User: A loop proline, with an arginine right beside it, marks this site on arsenate reductase from Flavobacteriales.

The target is: MELKSKQYSLLHNPRCKTSREGLEFLKSKRIEFDTILYLKNKLSKREIEILIDKSGLKPINLIRKQEKIWKELFEPKLLSKNEIIQAIFDHPKLMQRPFFISKTKAILANPPEECLKILLH

The starting minibinder, 71 residues long, is: SYSHLSKEERQALLAELAQEYKEMGDESGQFFEDVLRHPEKFSEEKVREFEKASKDPADIIELIRLVLADQ

The predicted pose of the binder on its target:
Amino acid sequence: MELKSKQYSLLHNPRCKTSREGLEFLKSKRIEFDTILYLKNKLSKREIEILIDKSGLKPINLIRKQEKIWKELFEPKLLSKNEIIQAIFDHPKLMQRPFFISKTKAILANPPEECLKILLH
Amino acid sequence: SYSHLSKEERQALLAELAQEYKEMGDESGQFFEDVLRHPEKFSEEKVREFEKASKDPADIIELIRLVLADQ
Repeated sequence: MELKSKQYSLLHNPRCKTSREGLEFLKSKRIEFDTILYLKNKLSKREIEILIDKSGLKPINLIRKQEKIWKELFEPKLLSKNEIIQAIFDHPKLMQRPFFISKTKAILANPPEECLKILLH
Repeated sequence: SYSHLSKEERQALLAELAQEYKEMGDESGQFFEDVLRHPEKFSEEKVREFEKASKDPADIIELIRLVLADQ
């Protein structure tokens, strides 16, 4: 996450309306950030771990549980943190998006106004 | 809804989508760019054919229709 030159990054999927709404919100606030197209430029396992840690979310809550791949390969298994990291690494579409990321925190920008919580800290 | 955007804002948004889709290796990116460069070559029938063939979200298809209508 801190591999980018700017203070903030957005984990973005342009095929997703929710992700596009997060992107447009940040642009409307004139915030400087890097955009990461994580379906093309995959996060490493370490970057996924850092994302989980910065988010403060339980690892399972980074998973889009409605995804067919999740239902077919993983449900109803109880996965450890490391197994969640591996699942996201192997299947980036499983990851919740968009994540707005600072040096110390990450938040789901859904609704987009959630980004303000990081900007104020 | 993209109907609240100006003509210029809709064109800029479609251009950004085209760039992002191309970066991801998605063939729809070229279609978006072609709509911007040569809007006169795109009928509603061609848009419907694209819509059937692609997996693009309905709101992006509506953006394309709005960009073409702006012409």

How do they meet?

Reply: The binder's first helix lies across that loop, at target P14 and R15, while its fourth helix meets K17 and R20 on a target helix. All structures and outcomes here are computed, not measured. Each trial makes replacements in the baseline, the best binder so far.

User: Binder D59 touches target K17 and forms a salt bridge with R20. Which way does D59->E shift predicted affinity?

Reply: Sharply downward. The variant cannot be placed reliably on the target. Glutamate keeps the charge but adds a carbon, so reach probably matters here.

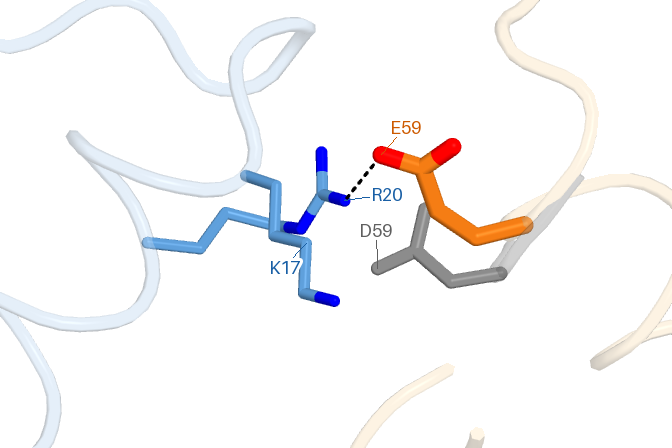
D59->E near target K17 and R20, with the old side chain gray, the new one orange and target residues blue. The close-ups each come from a single predicted structure, whose polar contacts are dashed; only those that persist from model to model count as bonds in the text.

User: Binder Y21 rests on target P14 and R15, and binder I60 on target R20. Is binding worse or better with Y21->S and I60->E?

Reply: Far worse, by prediction, with no dependable binding geometry. Both replacements remove nonpolar surface, a likely cost, though their effects cannot be separated.

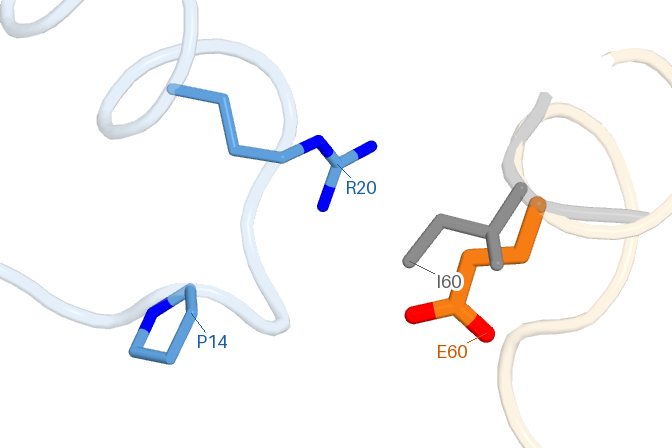
I60->E overlaid on the earlier pose, near target P14 and R20.

User: Binder M24 nestles against target P14, R15 and L37, while binder A58 makes no lasting contact. With M24->E and A58->P, does it hold on as well?

Reply: No, it is expected to hold less well, and its placement is uncertain. Charge may suit that largely nonpolar patch poorly, or proline may disturb the fourth helix.

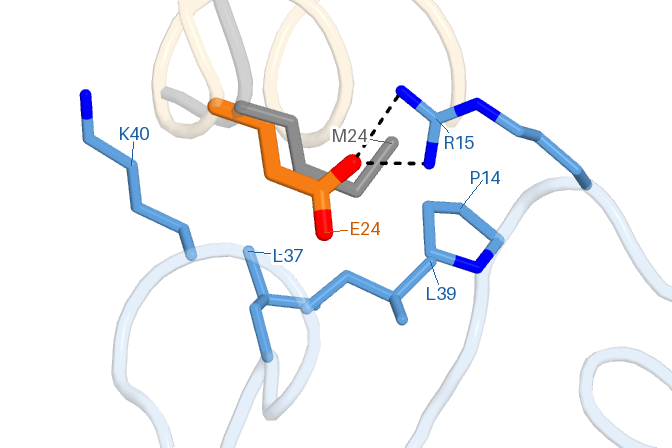
M24->E near target P14, R15 and L37.

User: Y21->E alone replaces the ring lying on target P14 and R15. Is this variant tighter or looser than the baseline?

Reply: Much looser in the prediction, with no clear docking. Glutamate could in principle pair with arginine, but that apparently cannot substitute for a broad ring against proline.

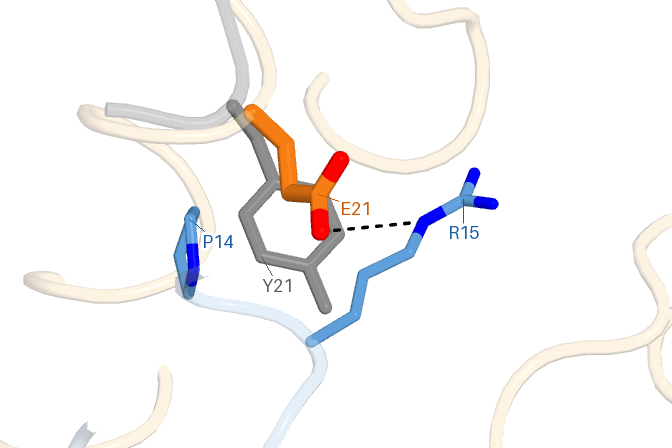
Y21->E beside target P14 and R15.

User: Binder L13 grazes target E24, and binder M24 covers target P14, R15 and L37. Do L13->H and M24->Q damage the interface?

Reply: Yes, predicted binding suffers. H13 settles against target E24, but Q24 keeps only target P14. Target R15 gains a backbone hydrogen bond with binder K55 and a salt bridge with binder D56. The lost methionine packing may outweigh these gains.

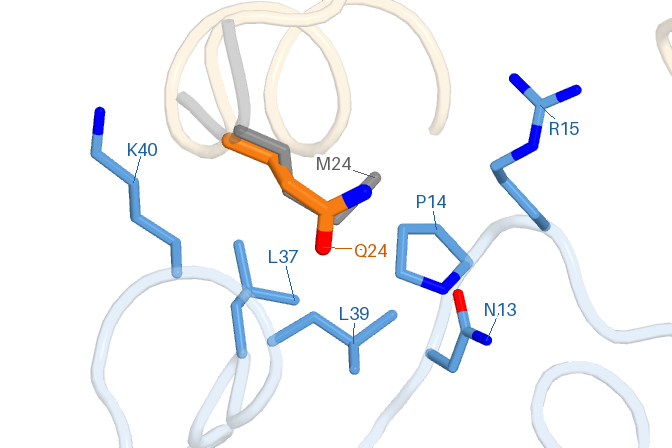
M24->Q near target P14, R15 and L37.

User: Binder E20 touches target P14, while binder D26 and D59 pair with target R15 and R20, respectively. Do E20->D, D26->S and D59->L leave binding intact?

Reply: No, they impair modelled binding, and no trustworthy arrangement emerges. Removing the acidic partners of both arginines is a plausible cause.

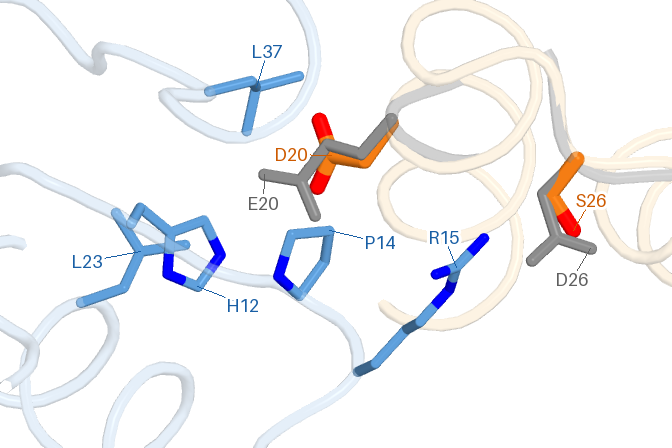
E20->D and D26->S overlaid on the earlier pose, near target H12, P14 and R15.

User: Binder E16 pairs with target K27 but lies near the like-charged target E24. Which way does affinity move with E16->D, plus M24->W at the target's proline patch and D59->E at target R20?

Reply: Steeply downward, as computed, leaving the contacts unresolved. D59->E is very costly alone, so this says little about the shorter acid or the bulky tryptophan.

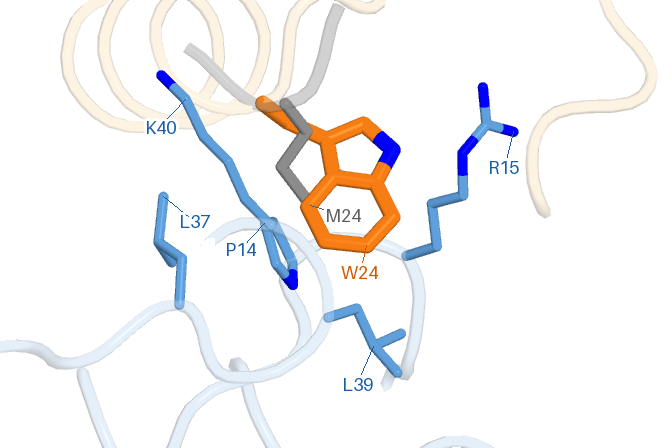
M24->W near target P14, R15 and L37.

User: Binder L13 only brushes target E24, and D56, in a binder loop, has no regular partner. Is binding worse or better with L13->Y and D56->T?

Reply: Better, by prediction, and both enter the baseline. Y13 lies against target E24, T56 stays unengaged, and binder P57 now meets target R15. Tyrosine's longer reach may explain the gain, but neither replacement is tested alone.

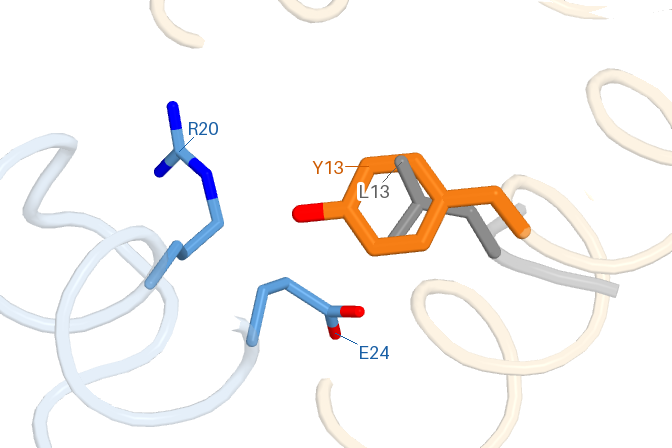
L13->Y beside target R20 and E24.

User: Binder L66, on the fourth helix, has no persistent target contact. Does the L66->Q variant hold on as well?

Reply: Yes, about as well in the prediction, so the baseline keeps leucine. Glutamine does not engage the target either, which probably explains the tolerance.

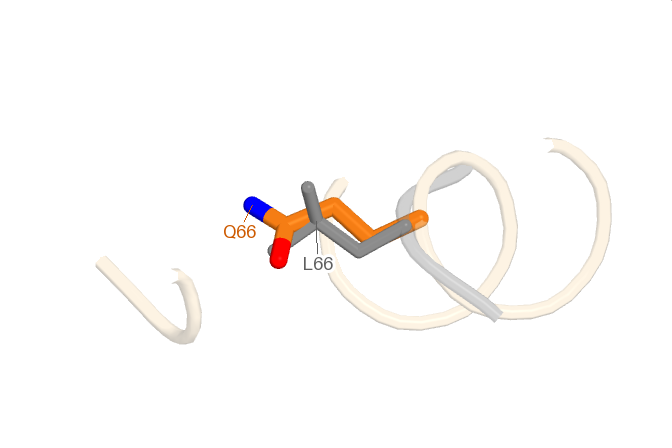
L66->Q, with no target residue near enough to draw.

User: Binder Y13 leans on target E24, and binder D59 on target K17 and R20. Do Y13->R and D59->V make a tighter or looser binder?

Reply: A far looser one is predicted, without a reliable placement. Valine cannot keep the salt bridge, and arginine at position 13 may be repelled by target R20 despite the nearby acid.

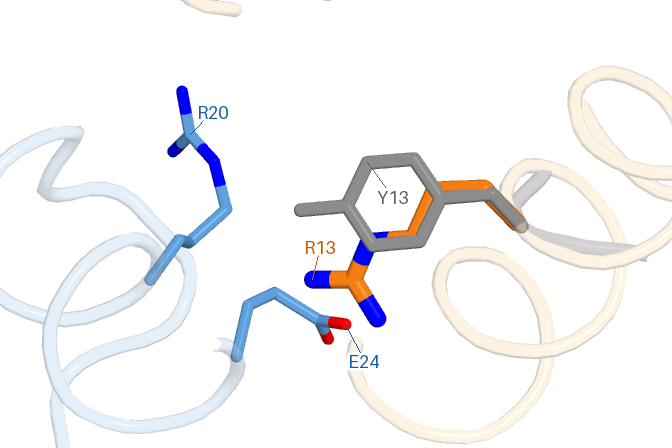
Y13->R overlaid on the earlier pose, near target R20 and E24.

User: Y2, in the binder's opening loop, just skims target R20. Does Y2->F damage the interface?

Reply: No, it is predicted to benefit binding and joins the baseline. F2 has no lasting target contact, but binder Y13 now also lies against target R20. Removing the hydroxyl may act indirectly; the contacts do not show how.

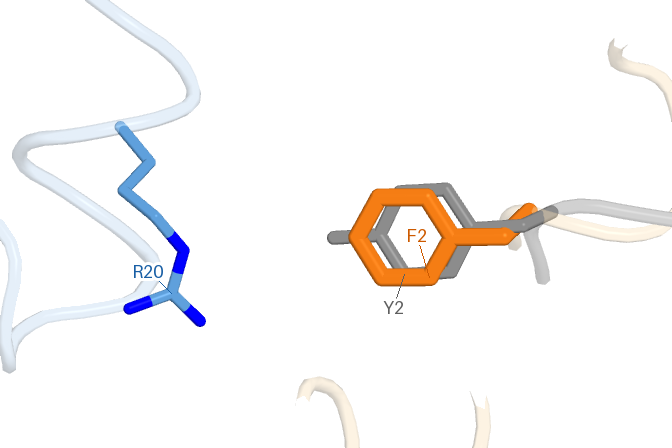
Y2->F near target R20.

User: Binder Y13 now spans target R20 and E24, while binder M24 covers target P14, R15 and L37. Do Y13->K and M24->E leave binding intact?

Reply: No, computed binding is severely impaired, and the binder sits differently. K13 loses touch with the target, while binder E24 hydrogen bonds to target N13 and touches R15. Charged side chains seem unable to preserve the earlier packing.

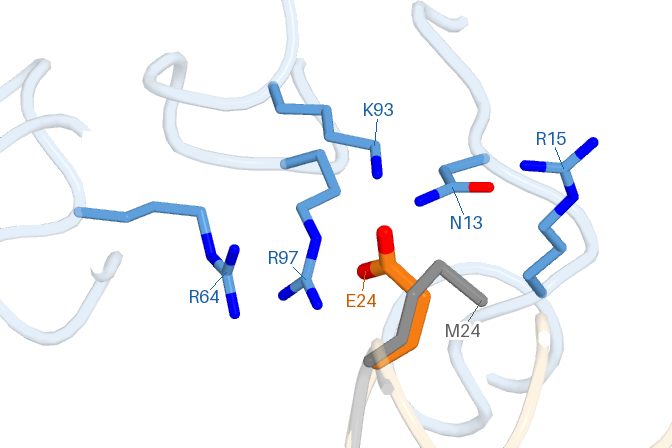
M24->E with the old binder overlaid on the new pose, near target N13, R15, R64, K93 and R97.

User: Binder L17 lightly contacts target P14 and R20. Which way does L17->I shift affinity?

Reply: Neither way; predicted affinity is about the same, and the baseline stands. I17 presses on target R20 and binder E20 hydrogen bonds to target H12, but binder Y13 loses target R20 and binder M24 loses target L37. Gains and losses may cancel.

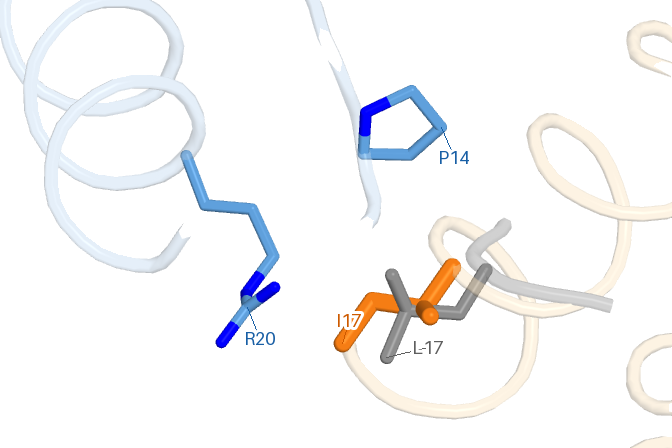
L17->I beside target P14 and R20.

User: Y13->R and M24->E alter the binder's contacts with the target's helix and proline patch, while R48->E changes a third-helix residue with no stable target contact. Together, is binding worse or better?

Reply: Much worse, as modelled, with no settled geometry. Putting charge at both packing positions is the likely problem, although the charge reversal could contribute.

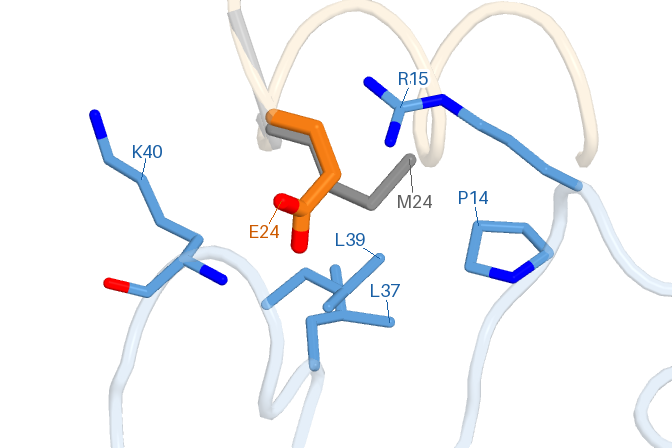
M24->E overlaid on the earlier pose, near target P14, R15 and L37.

User: Binder D59 still meets target K17 and R20. With D59->E on this baseline, does it hold on as well?

Reply: No, its expected grip is far weaker, and docking is again uncertain. The gains elsewhere apparently do not relax the preference for the shorter acid.

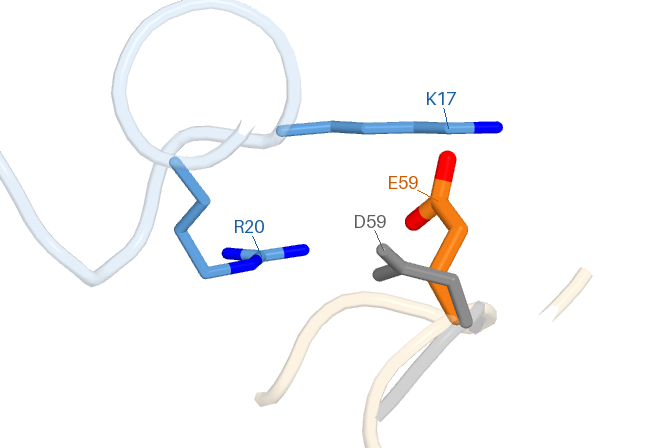
D59->E overlaid on the earlier pose, near target K17 and R20.

User: Y21->G removes the side chain covering target P14 and R15. Tighter or looser?

Reply: Far looser, by prediction, with no convincing placement. Glycine can destabilize a helix, but helix-friendly glutamate also fares badly here, which points to the missing ring.

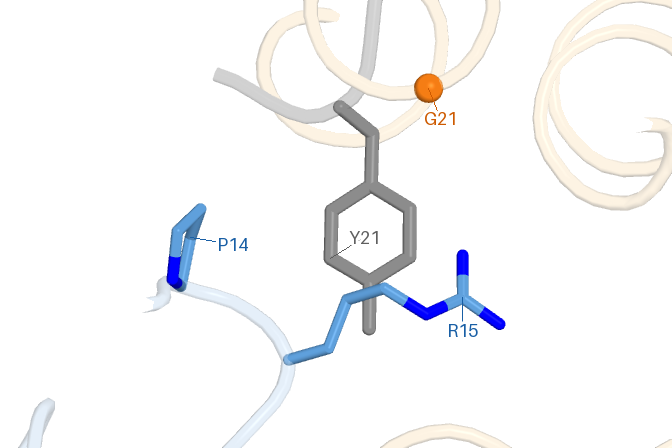
Y21->G beside target P14 and R15.

User: Y13->L restores leucine in place of the ring on target R20 and E24, and M24->E replaces the methionine on target P14, R15 and L37. Does the pair damage the interface?

Reply: Yes, predicted binding suffers greatly, and the contacts cannot be read reliably. Reduced reach at position 13 may compound an ill-suited charge at position 24.

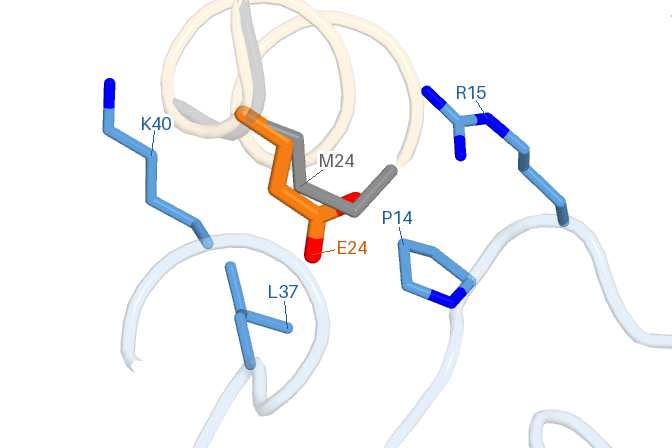
M24->E overlaid on the earlier pose, near target P14, R15, L37 and K40.

User: Binder E20 touches target P14, while binder E33, on the second helix, and L66 have no consistent target partners. Do E20->F, E33->L and L66->Q leave binding intact?

Reply: Yes, and they improve predicted binding, so all enter the baseline. F20 keeps target P14 and extends to H12, L23, T35 and L37, while binder L33 and Q66 remain unengaged. A ring filling this largely nonpolar patch is the likeliest explanation, though E20->F is not isolated.

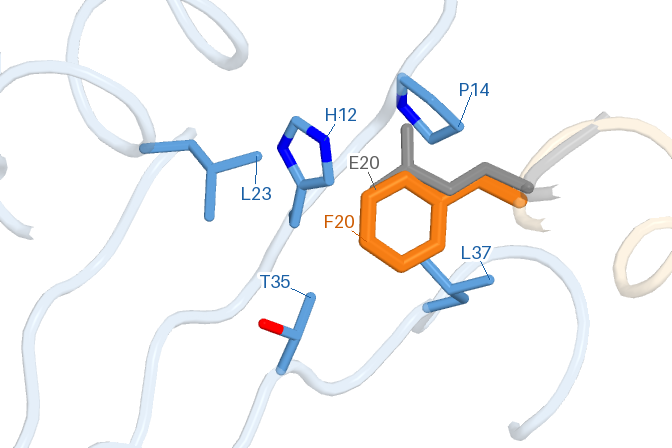
E20->F among target H12, P14, L23, T35 and L37.

User: Binder D26 reaches from a loop to form a salt bridge with target R15, and binder I60 lies against target R20. Which way do D26->Q and I60->Q shift affinity?

Reply: Strongly downward in the prediction, with no dependable pose, so neither is kept. Glutamine lacks both aspartate's charge and isoleucine's branched nonpolar surface, and either loss could matter.

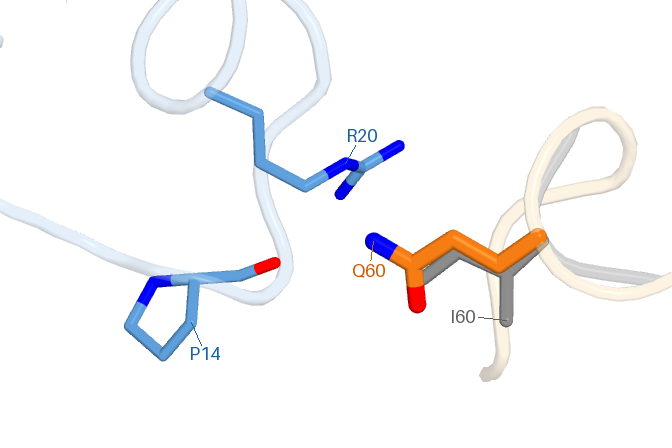
I60->Q overlaid on the earlier pose, near target P14 and R20.

User: Which design comes out best overall?

Reply: The one carrying Y2->F, L13->Y, E20->F, E33->L, D56->T and L66->Q. It is predicted to bind far better than the start, with a confidently modelled interface.

Its sequence is: SFSHLSKEERQAYLAELAQFYKEMGDESGQFFLDVLRHPEKFSEEKVREFEKASKTPADIIELIRQVLADQ

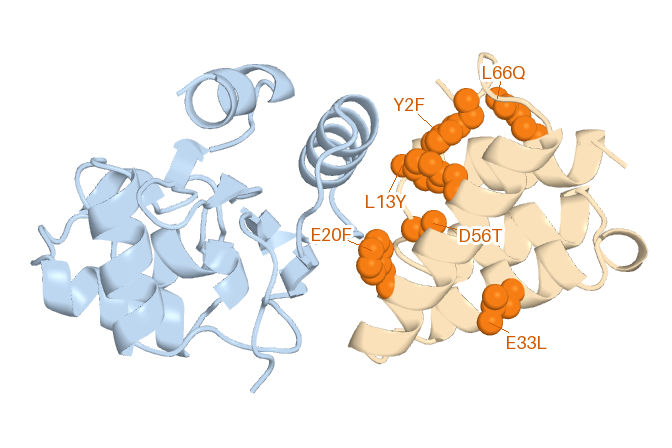
The final complex, with the target pale blue, the binder pale orange and side chains that differ from the start as orange spheres.

User: What does this target want from a binder?

Reply: The predictions favor aromatic and nonpolar side chains around target P14, supplied by binder L17, F20, Y21 and M24. F20 also covers the patch around target L23 and L37, with binder E23 touching the latter. Along the target helix, they favor tyrosine at binder position 13, which lies against target R20 and E24 and hydrogen bonds to R20 in the final design. Binder E16 pairs with target K27 nearby.

They also favor giving each of the site's arginines an acid and a packing partner: binder D26 and Y21 for target R15, and binder D59 and I60 for target R20.

The clearest things to avoid are lengthening D59 to glutamate and removing the Y21 ring, since each alone causes a large predicted loss. Polar replacements at binder positions 24 and 60, positive charge at 13 and loss of the acid at 26 also look unfavorable, though that evidence comes only from combined replacements.